# Designing a minibinder against a BrnT family toxin

The target is a bacterial BrnT family toxin, the toxin half of a toxin–antitoxin pair; the chain used may be one domain of it. The binder is a 94-residue helical minibinder. Nothing here was measured in a laboratory: the structures are computed models, and each effect is called from a structure prediction model's own score for the interface.

Target sequence: MNVLYQLQGVEFEWDVNKAQSNLEKHGVTFEEAAEVFFDPFYQFGDATPMTNISCEQRQFIIGYSLQQRLLLVVYVERTQKNRIISARLATRTERKLYEQA

Starting design: NEEEEERELLRKVYRLLREFEEKSDELVEDLKEGRISKKEFKKEYREAWVRFVRRFRRVIRNSGFDVEEIAESVYAETNQYRAMAREALRRYAQ

Computed backbone of the complex, before any changes:
Amino acid sequence: MNVLYQLQGVEFEWDVNKAQSNLEKHGVTFEEAAEVFFDPFYQFGDATPMTNISCEQRQFIIGYSLQQRLLLVVYVERTQKNRIISARLATRTERKLYEQA
Amino acid sequence: NEEEEERELLRKVYRLLREFEEKSDELVEDLKEGRISKKEFKKEYREAWVRFVRRFRRVIRNSGFDVEEIAESVYAETNQYRAMAREALRRYAQ
Repeated sequence: MNVLYQLQGVEFEWDVNKAQSNLEKHGVTFEEAAEVFFDPFYQFGDATPMTNISCEQRQFIIGYSLQQRLLLVVYVERTQKNRIISARLATRTERKLYEQA
Repeated sequence: NEEEEERELLRKVYRLLREFEEKSDELVEDLKEGRISKKEFKKEYREAWVRFVRRFRRVIRNSGFDVEEIAESVYAETNQYRAMAREALRRYAQ
């Protein structure tokens, strides 16, 4: 089951069950995760697992939500939308990556 | 009437946008001239962005209009300003 979510002219999608599991596990909604894409100073990169080359290319984005939490969001870019896979609070090392950029 | 209500909505939106743009320009100049640090620039810029987004969302929510075109235009313009902020960081904070 997929959710379609539009925020500030950008489309997002996600699986309902993954969103619920992520909230229970990490305390982060995918609605909050989408906010990270609008942090003026976000950082991003490749998150594709090396052991699963047949998967869609996964990317990460690190940035602040509007709730002022620094998040790491894993997503897949699709035709004119971003599919959110997971979201959690950034680690100390990831915060340093964000701050040094 | 609806035409006057739409004009009032646009006035509110452009006022918020101008305020954000003026703050963005001020912060870029402060960074360029060395009046604020990289860390202070990022913090203050993000605060200005969050304030703009919260106010813009409130204006749009309260309007009762279908404002997709206005929102898309505002997003495109603020995206340009956010890109300029990232370029200023690269240019002046190294």

In the model, the binder lays helices 2 and 3 against the target. On helix 2, the binder's Phe41, Lys42 and Tyr45 pack on the target's Phe41, and Trp49 packs on the target's Phe38 and Pro40. Arg46 packs on the target's Tyr64, and Val50 on its Leu66. The side chains of Lys38 and Lys42 hydrogen-bond to backbone near the target's C-terminus, between Tyr98 and Ala101. On helix 3, Tyr75 packs on the target's Gln8, Arg82 and Arg86 sit at Pro40, and Ala85 and Leu89 pack on Phe41. The site is thus a mixture of greasy surface and exposed backbone.

Each trial changes the best design so far, called the reference. At the outset, that is the starting design.

## Trial 1: p.Phe41Trp + p.Arg46His

Both substitutions are on helix 2. The binder's Phe41 packs on the target's Phe41, and the binder's Arg46 packs on the target's Tyr64. One substitution enlarges an aromatic ring; the other replaces a long, charged side chain with a shorter ring.

The variant scores below the reference, which is kept. The model places neither new side chain reliably. A bulkier ring at 41 and a shorter reach at 46 may both disturb the fit, but the pair cannot say which matters more.

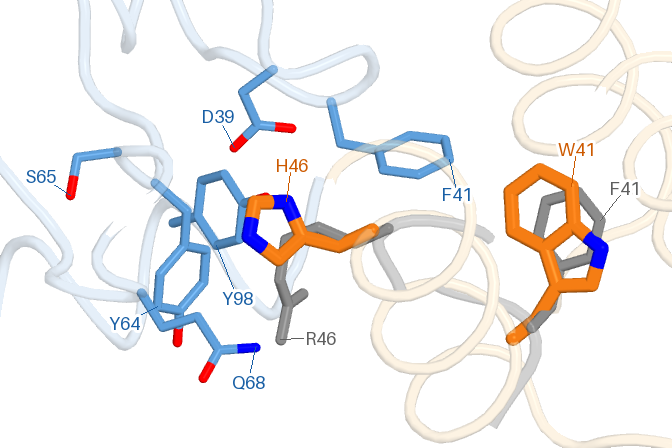
Close-up of p.Phe41Trp and p.Arg46His, with old side chains in gray, new ones in orange and target residues, including Phe41 and Tyr64, in blue. The close-ups each come from a single predicted structure, whose polar contacts are dashed; some don't hold up in repeat predictions, and the text doesn't count them.

## Trial 2: p.Tyr75Phe

Tyr75, on helix 3, packs on the target's Gln8. The substitution removes its hydroxyl and keeps the ring.

The score is level with the reference, so the starting design stays. Phe75 packs on Gln8 as the tyrosine did, while the binder's Arg82 loses its hydrogen bond to the backbone of the target's Phe38. The ring probably supplies most of what this position offers.

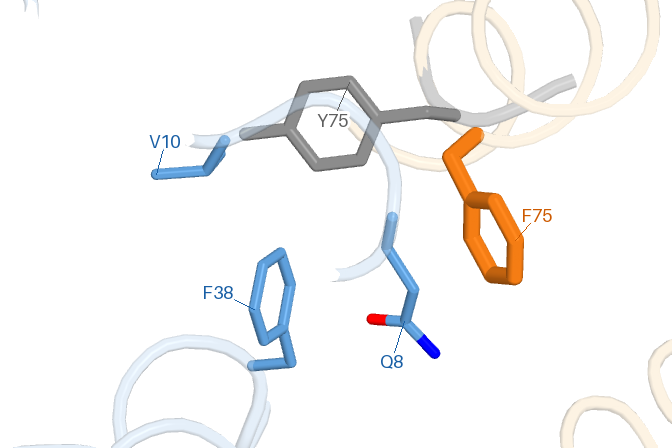
Close-up of p.Tyr75Phe with the target's Gln8, Val10 and Phe38.

## Trial 3: p.Tyr45His + p.Tyr75Glu

Tyr45, on helix 2, packs on the target's Pro40 and Phe41; Tyr75, on helix 3, packs on Gln8. Histidine is a smaller, more polar ring, and glutamate swaps a ring for a negative charge.

This pair scores below the reference and is dropped. Neither replacement settles into a dependable position. Giving up aromatic surface at two places is a plausible cause, though the two effects cannot be separated.

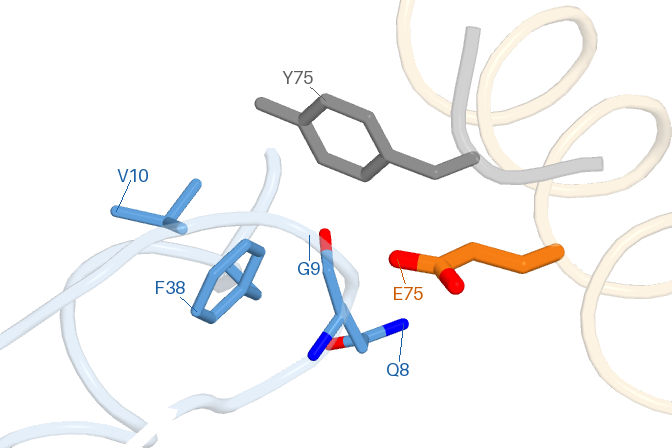
Close-up of p.Tyr75Glu with the target's Gln8, Gly9, Val10 and Phe38.

## Trial 4: p.Lys38Gln + p.Arg86Lys

The side chain of Lys38, on helix 2, hydrogen-bonds to the backbone of the target's Gln100 and Ala101. That of Arg86, on helix 3, hydrogen-bonds to the backbone of Pro40 and packs on the same residue. Glutamine removes a charge; lysine keeps one but loses the broad guanidinium group.

Again the result is below the reference, and neither substitution is kept. The model gives no trustworthy placement for Gln38 or Lys86. Both old residues held target backbone, so either loss could contribute.

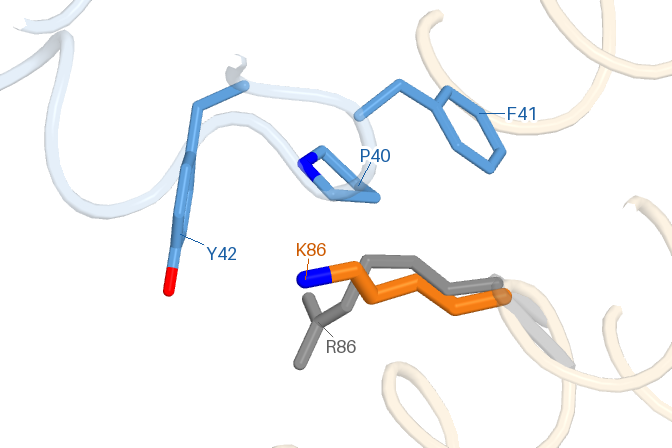
Close-up of p.Arg86Lys, laid onto the earlier design's pose, with the target's Pro40, Phe41 and Tyr42.

## Trial 5: p.Arg86Tyr

Here Arg86 changes alone. It both hydrogen-bonds to the backbone of the target's Pro40 and packs on that proline; tyrosine offers a ring and a hydroxyl in place of the charge.

The variant falls below the reference, and Arg86 remains. Tyr86 has no well-defined position in the model. An aromatic ring, it seems, does not replace arginine's combination of length and charge.

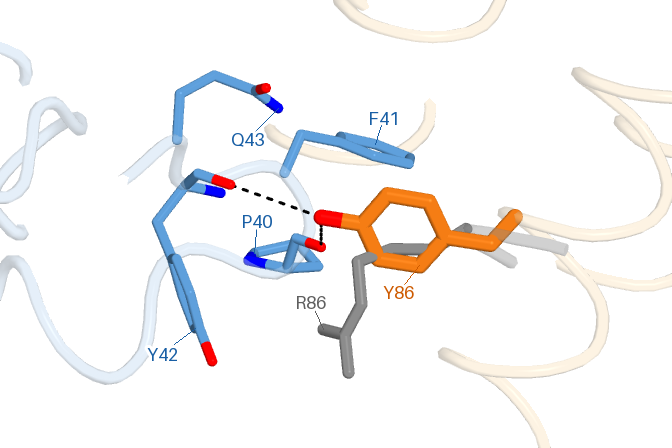
Close-up of p.Arg86Tyr with the target's Pro40, Phe41, Tyr42 and Gln43.

## Trial 6: p.Arg82Ser

Arg82, on helix 3, hydrogen-bonds through its side chain to the backbone of the target's Phe38 and packs on Pro40. Serine is much smaller and uncharged.

The score hardly moves, and the reference is unchanged. Ser82 keeps some packing on Pro40 but makes no hydrogen bond to Phe38. In this background, arginine's extra contact appears to add little.

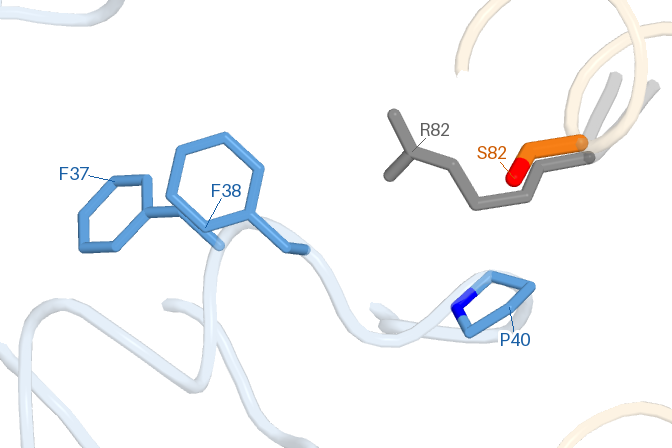
Close-up of p.Arg82Ser with the target's Phe37, Phe38 and Pro40.

## Trial 7: p.Glu72Lys + p.Tyr75Phe

Both positions are on helix 3. Glu72 has no steady contact with the target, while Tyr75 packs on Gln8. The first substitution reverses a charge; the second is the one from Trial 2.

Together they score above the reference, and both are carried forward. Lys72 makes only slight contact with the target's Gly9, and Phe75 stays on Gln8. Since p.Tyr75Phe alone made no difference, the gain probably depends on Lys72, but that substitution was not tested by itself and its contacts explain little.

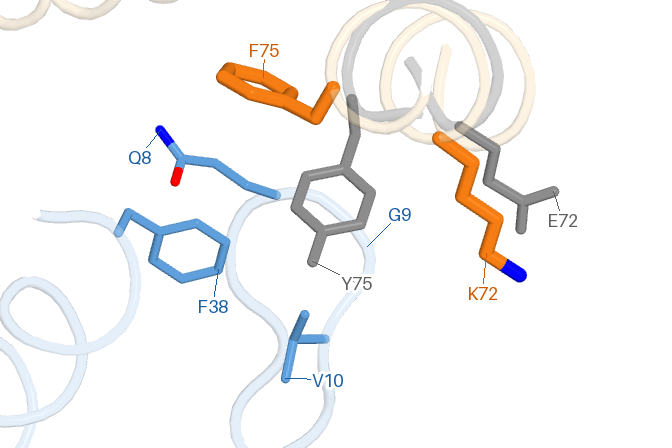
Close-up of p.Glu72Lys and p.Tyr75Phe with the target's Gln8, Gly9, Val10 and Phe38.

## Trial 8: p.Glu68Phe

Glu68, on helix 3, hydrogen-bonds to the target's Gln6 in the current reference. Phenylalanine gives up that bond and the charge for a large nonpolar ring.

The substitution scores above the reference and is adopted. Phe68 packs on the target's Gln6 and Gly9. The likely reason is that a broad ring covers more of this patch than a carboxylate does.

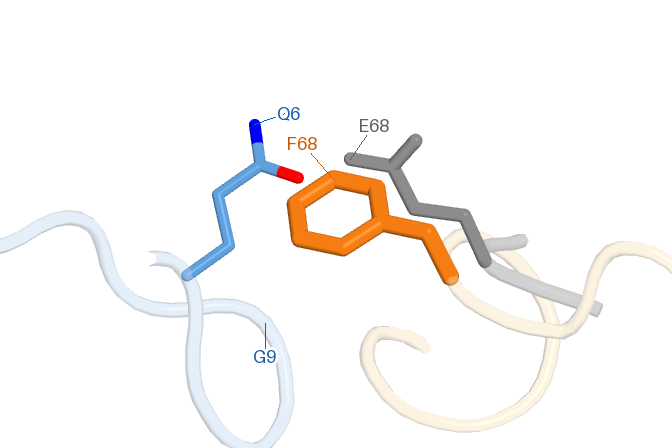
Close-up of p.Glu68Phe with the target's Gln6 and Gly9.

## Trial 9: p.Tyr45Phe

Tyr45, on helix 2, packs on the target's Pro40 and Phe41. This substitution removes only the hydroxyl.

The result is below the reference, so Tyr45 stays. Phe45 packs on the same two residues, and the listed contacts therefore do not explain the drop. The hydroxyl is the only group lost, which suggests that some polarity is useful here.

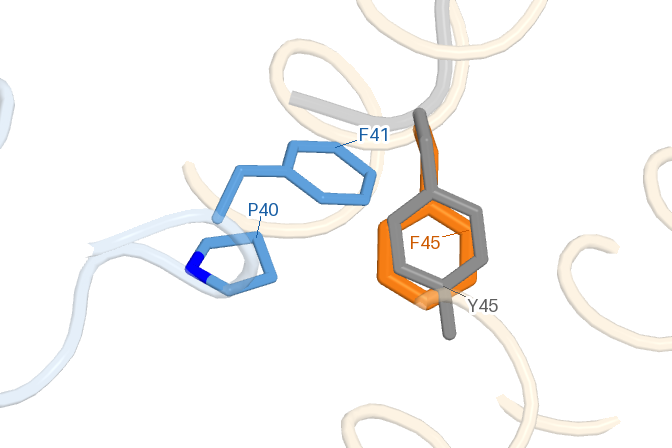
Close-up of p.Tyr45Phe with the target's Pro40 and Phe41.

## Trial 10: p.Phe68Thr

Position 68 is tested again, starting from the phenylalanine that packs on the target's Gln6 and Gly9. Threonine is small and partly polar.

It scores below the reference, and Phe68 is retained. Thr68 has no steady contact with the target. It is probably too small to cover the patch that the ring fills.

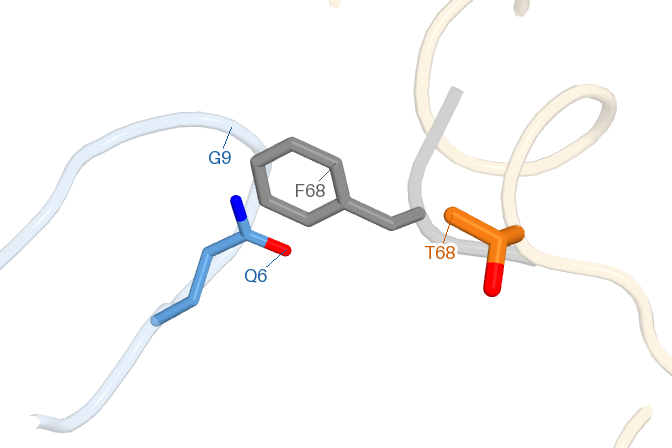
Close-up of p.Phe68Thr with the target's Gln6 and Gly9.

## Trial 11: p.Arg82Lys

In the current reference, Arg82 packs on the target's Pro40 but no longer hydrogen-bonds to Phe38. Lysine keeps the positive charge on a slimmer side chain.

This variant scores far above the reference and replaces it. Lys82 packs on Pro40 and its side chain hydrogen-bonds to the backbone of Phe38. That bond may help, but losing it in Trial 6 cost nothing, so it does not account for the size of the gain.

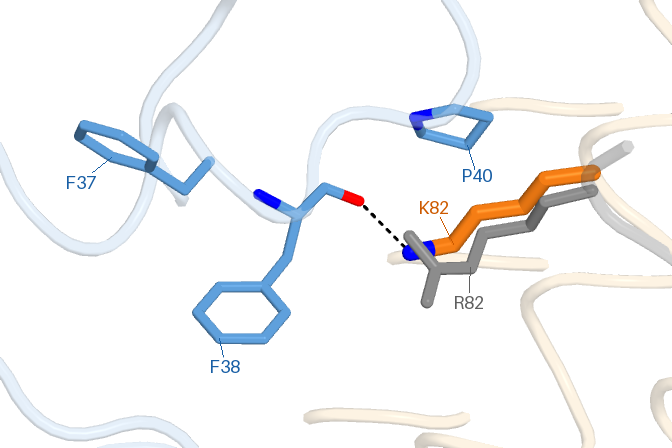
Close-up of p.Arg82Lys with the target's Phe37, Phe38 and Pro40.

## Trial 12: p.Arg46Asn

Arg46, on helix 2, packs on the target's Tyr64. Asparagine is polar, but shorter and uncharged.

The score drops far below the reference, and Arg46 is kept. Asn46 finds no dependable pose. It is likely too short to cover Tyr64 as arginine does.

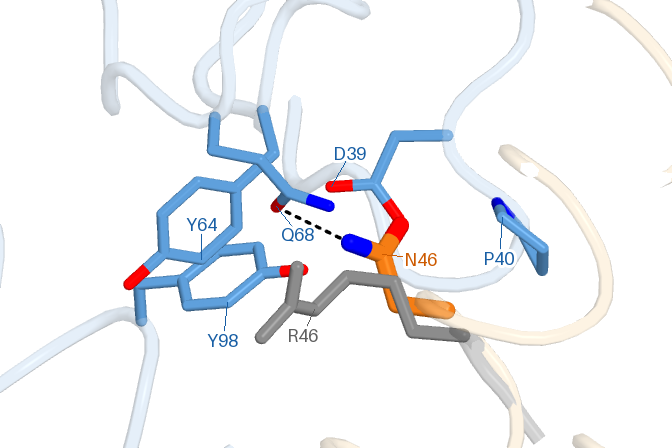
Close-up of p.Arg46Asn with target residues including Asp39, Pro40, Tyr64 and Tyr98.

## Trial 13: p.Glu33Lys + p.Arg57Glu

Glu33, on helix 1, has no steady contact with the target. Arg57, on helix 2, hydrogen-bonds to the target's Gln8 and forms a salt bridge with its Glu35. Both substitutions reverse a charge.

The pair scores above the reference, and both changes are carried forward. Lys33 remains without steady contact, Glu57 only grazes the target's Leu7 and Leu66, and the binder's Val53 now packs on Gln8. That packing may help, but the contacts do not clearly explain a gain that comes despite a lost salt bridge, nor which substitution brings it.

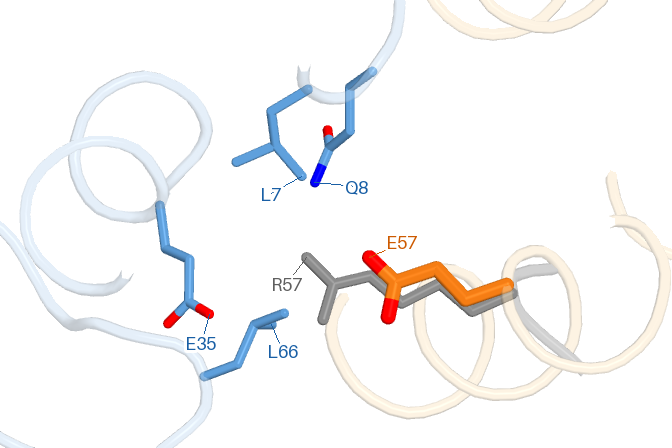
Close-up of p.Arg57Glu with the target's Leu7, Gln8, Glu35 and Leu66.

## Trial 14: p.Glu22Lys

Glu22, on helix 1, has no steady contact with the target. Lysine reverses its charge.

The variant is on a par with the reference, which stands. Lys22 makes no steady contact either, though the binder's Arg86 stops packing on the target's Tyr42. A charge this far from the interface seems to matter little.

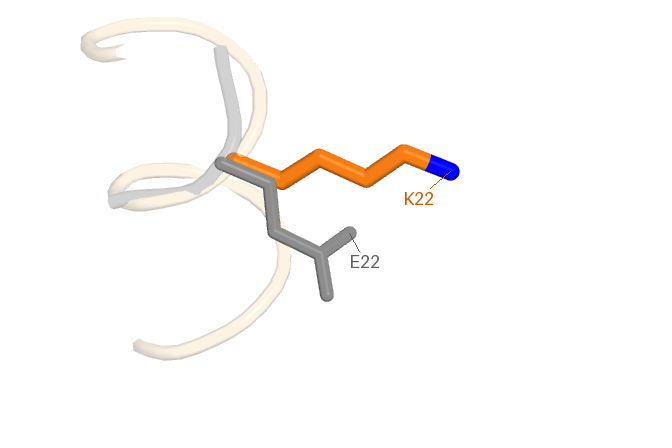
Close-up of p.Glu22Lys, with no target residue close enough to be drawn.

## Trial 15: p.Ser73Arg

Ser73 is on helix 3 but has no steady contact with the target. Arginine adds length and positive charge.

There is no real change in score, and Ser73 stays. Arg73 does not reach the target steadily. Elsewhere, the binder's Arg86 exchanges its packing on Tyr42 for a side-chain hydrogen bond to that residue's backbone, a shift that evidently carries little weight.

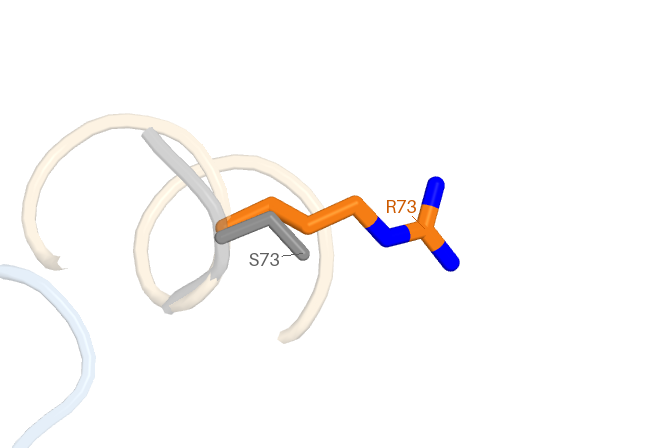
Close-up of p.Ser73Arg, with no target residue close enough to be drawn.

## Trial 16: p.Arg86Ile

In the current reference, the side chain of Arg86 hydrogen-bonds to the backbone of the target's Pro40 and packs on Tyr42. Isoleucine is nonpolar and shorter.

It scores far below the reference, so Arg86 is kept. Ile86 has only a glancing contact with Pro40. Its side chain cannot form a hydrogen bond, which probably accounts for part of the loss.

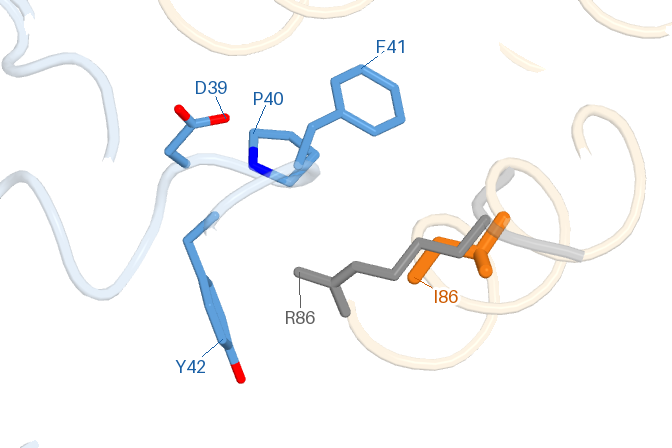
Close-up of p.Arg86Ile with the target's Asp39, Pro40, Phe41 and Tyr42.

## Trial 17: p.Val28Ile + p.Ala76Gly

Val28, on helix 1, and Ala76, on helix 3, both lack steady contact with the target. One substitution adds a methylene group; the other removes a methyl.

The pair matches the reference without surpassing it, and neither is kept. Ile28 and Gly76 also make no steady contact, and the binder's Arg86 loses its packing on Tyr42. Small changes in size away from the target appear to be tolerated.

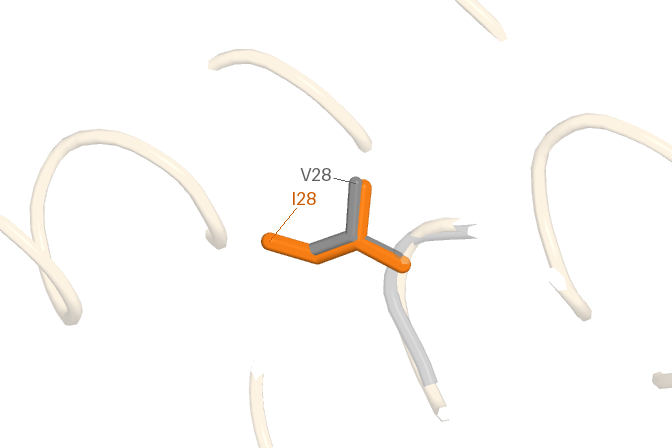
Close-up of p.Val28Ile, with no target residue close enough to be drawn.

## The final design

The best design is the reference set in Trial 13. It carries p.Glu33Lys, p.Arg57Glu, p.Glu68Phe, p.Glu72Lys, p.Tyr75Phe and p.Arg82Lys, and scores far above the starting design.

Final design: NEEEEERELLRKVYRLLREFEEKSDELVEDLKKGRISKKEFKKEYREAWVRFVRRFERVIRNSGFDVFEIAKSVFAETNQYKAMAREALRRYAQ

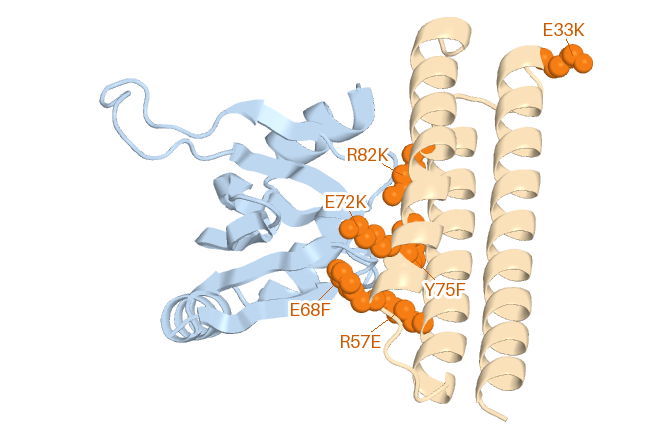
The whole final complex, with the target in pale blue, the binder in pale orange and the side chains that differ from the start as orange spheres.

## What this target wants from a binder

The predictions favor two helices that combine aromatic packing with long, positively charged side chains. At position 86, arginine is the clearest requirement: tyrosine and isoleucine each score lower alone, and lysine does so alongside p.Lys38Gln. Position 46 also favors arginine over the target's Tyr64; asparagine fares far worse, and histidine was tried only in a losing pair.

Aromatic side chains suit three places. Position 45 favors tyrosine, even over phenylalanine. Position 68 favors phenylalanine over glutamate or threonine, against the target's Gln6 and Gly9. Position 75 accepts tyrosine or phenylalanine about equally, while glutamate there appeared only in a losing pair.

At position 82, lysine is strongly favored over arginine in the later background; serine matched arginine in the earlier one. The gains with Lys72, and with Lys33 plus Glu57, came from pairs, so their separate contributions remain open. Binder residues Lys42, Trp49, Val50, Arg54, Ala85 and Leu89 also touch the target in the final model but were never varied, so their importance is inferred from contacts alone.

What the predictions advise against is shortening or neutralizing the arginines at 46 and 86, or giving up the ring at 68. Changes at positions 22, 28, 73 and 76, away from the contacts, brought no predicted benefit.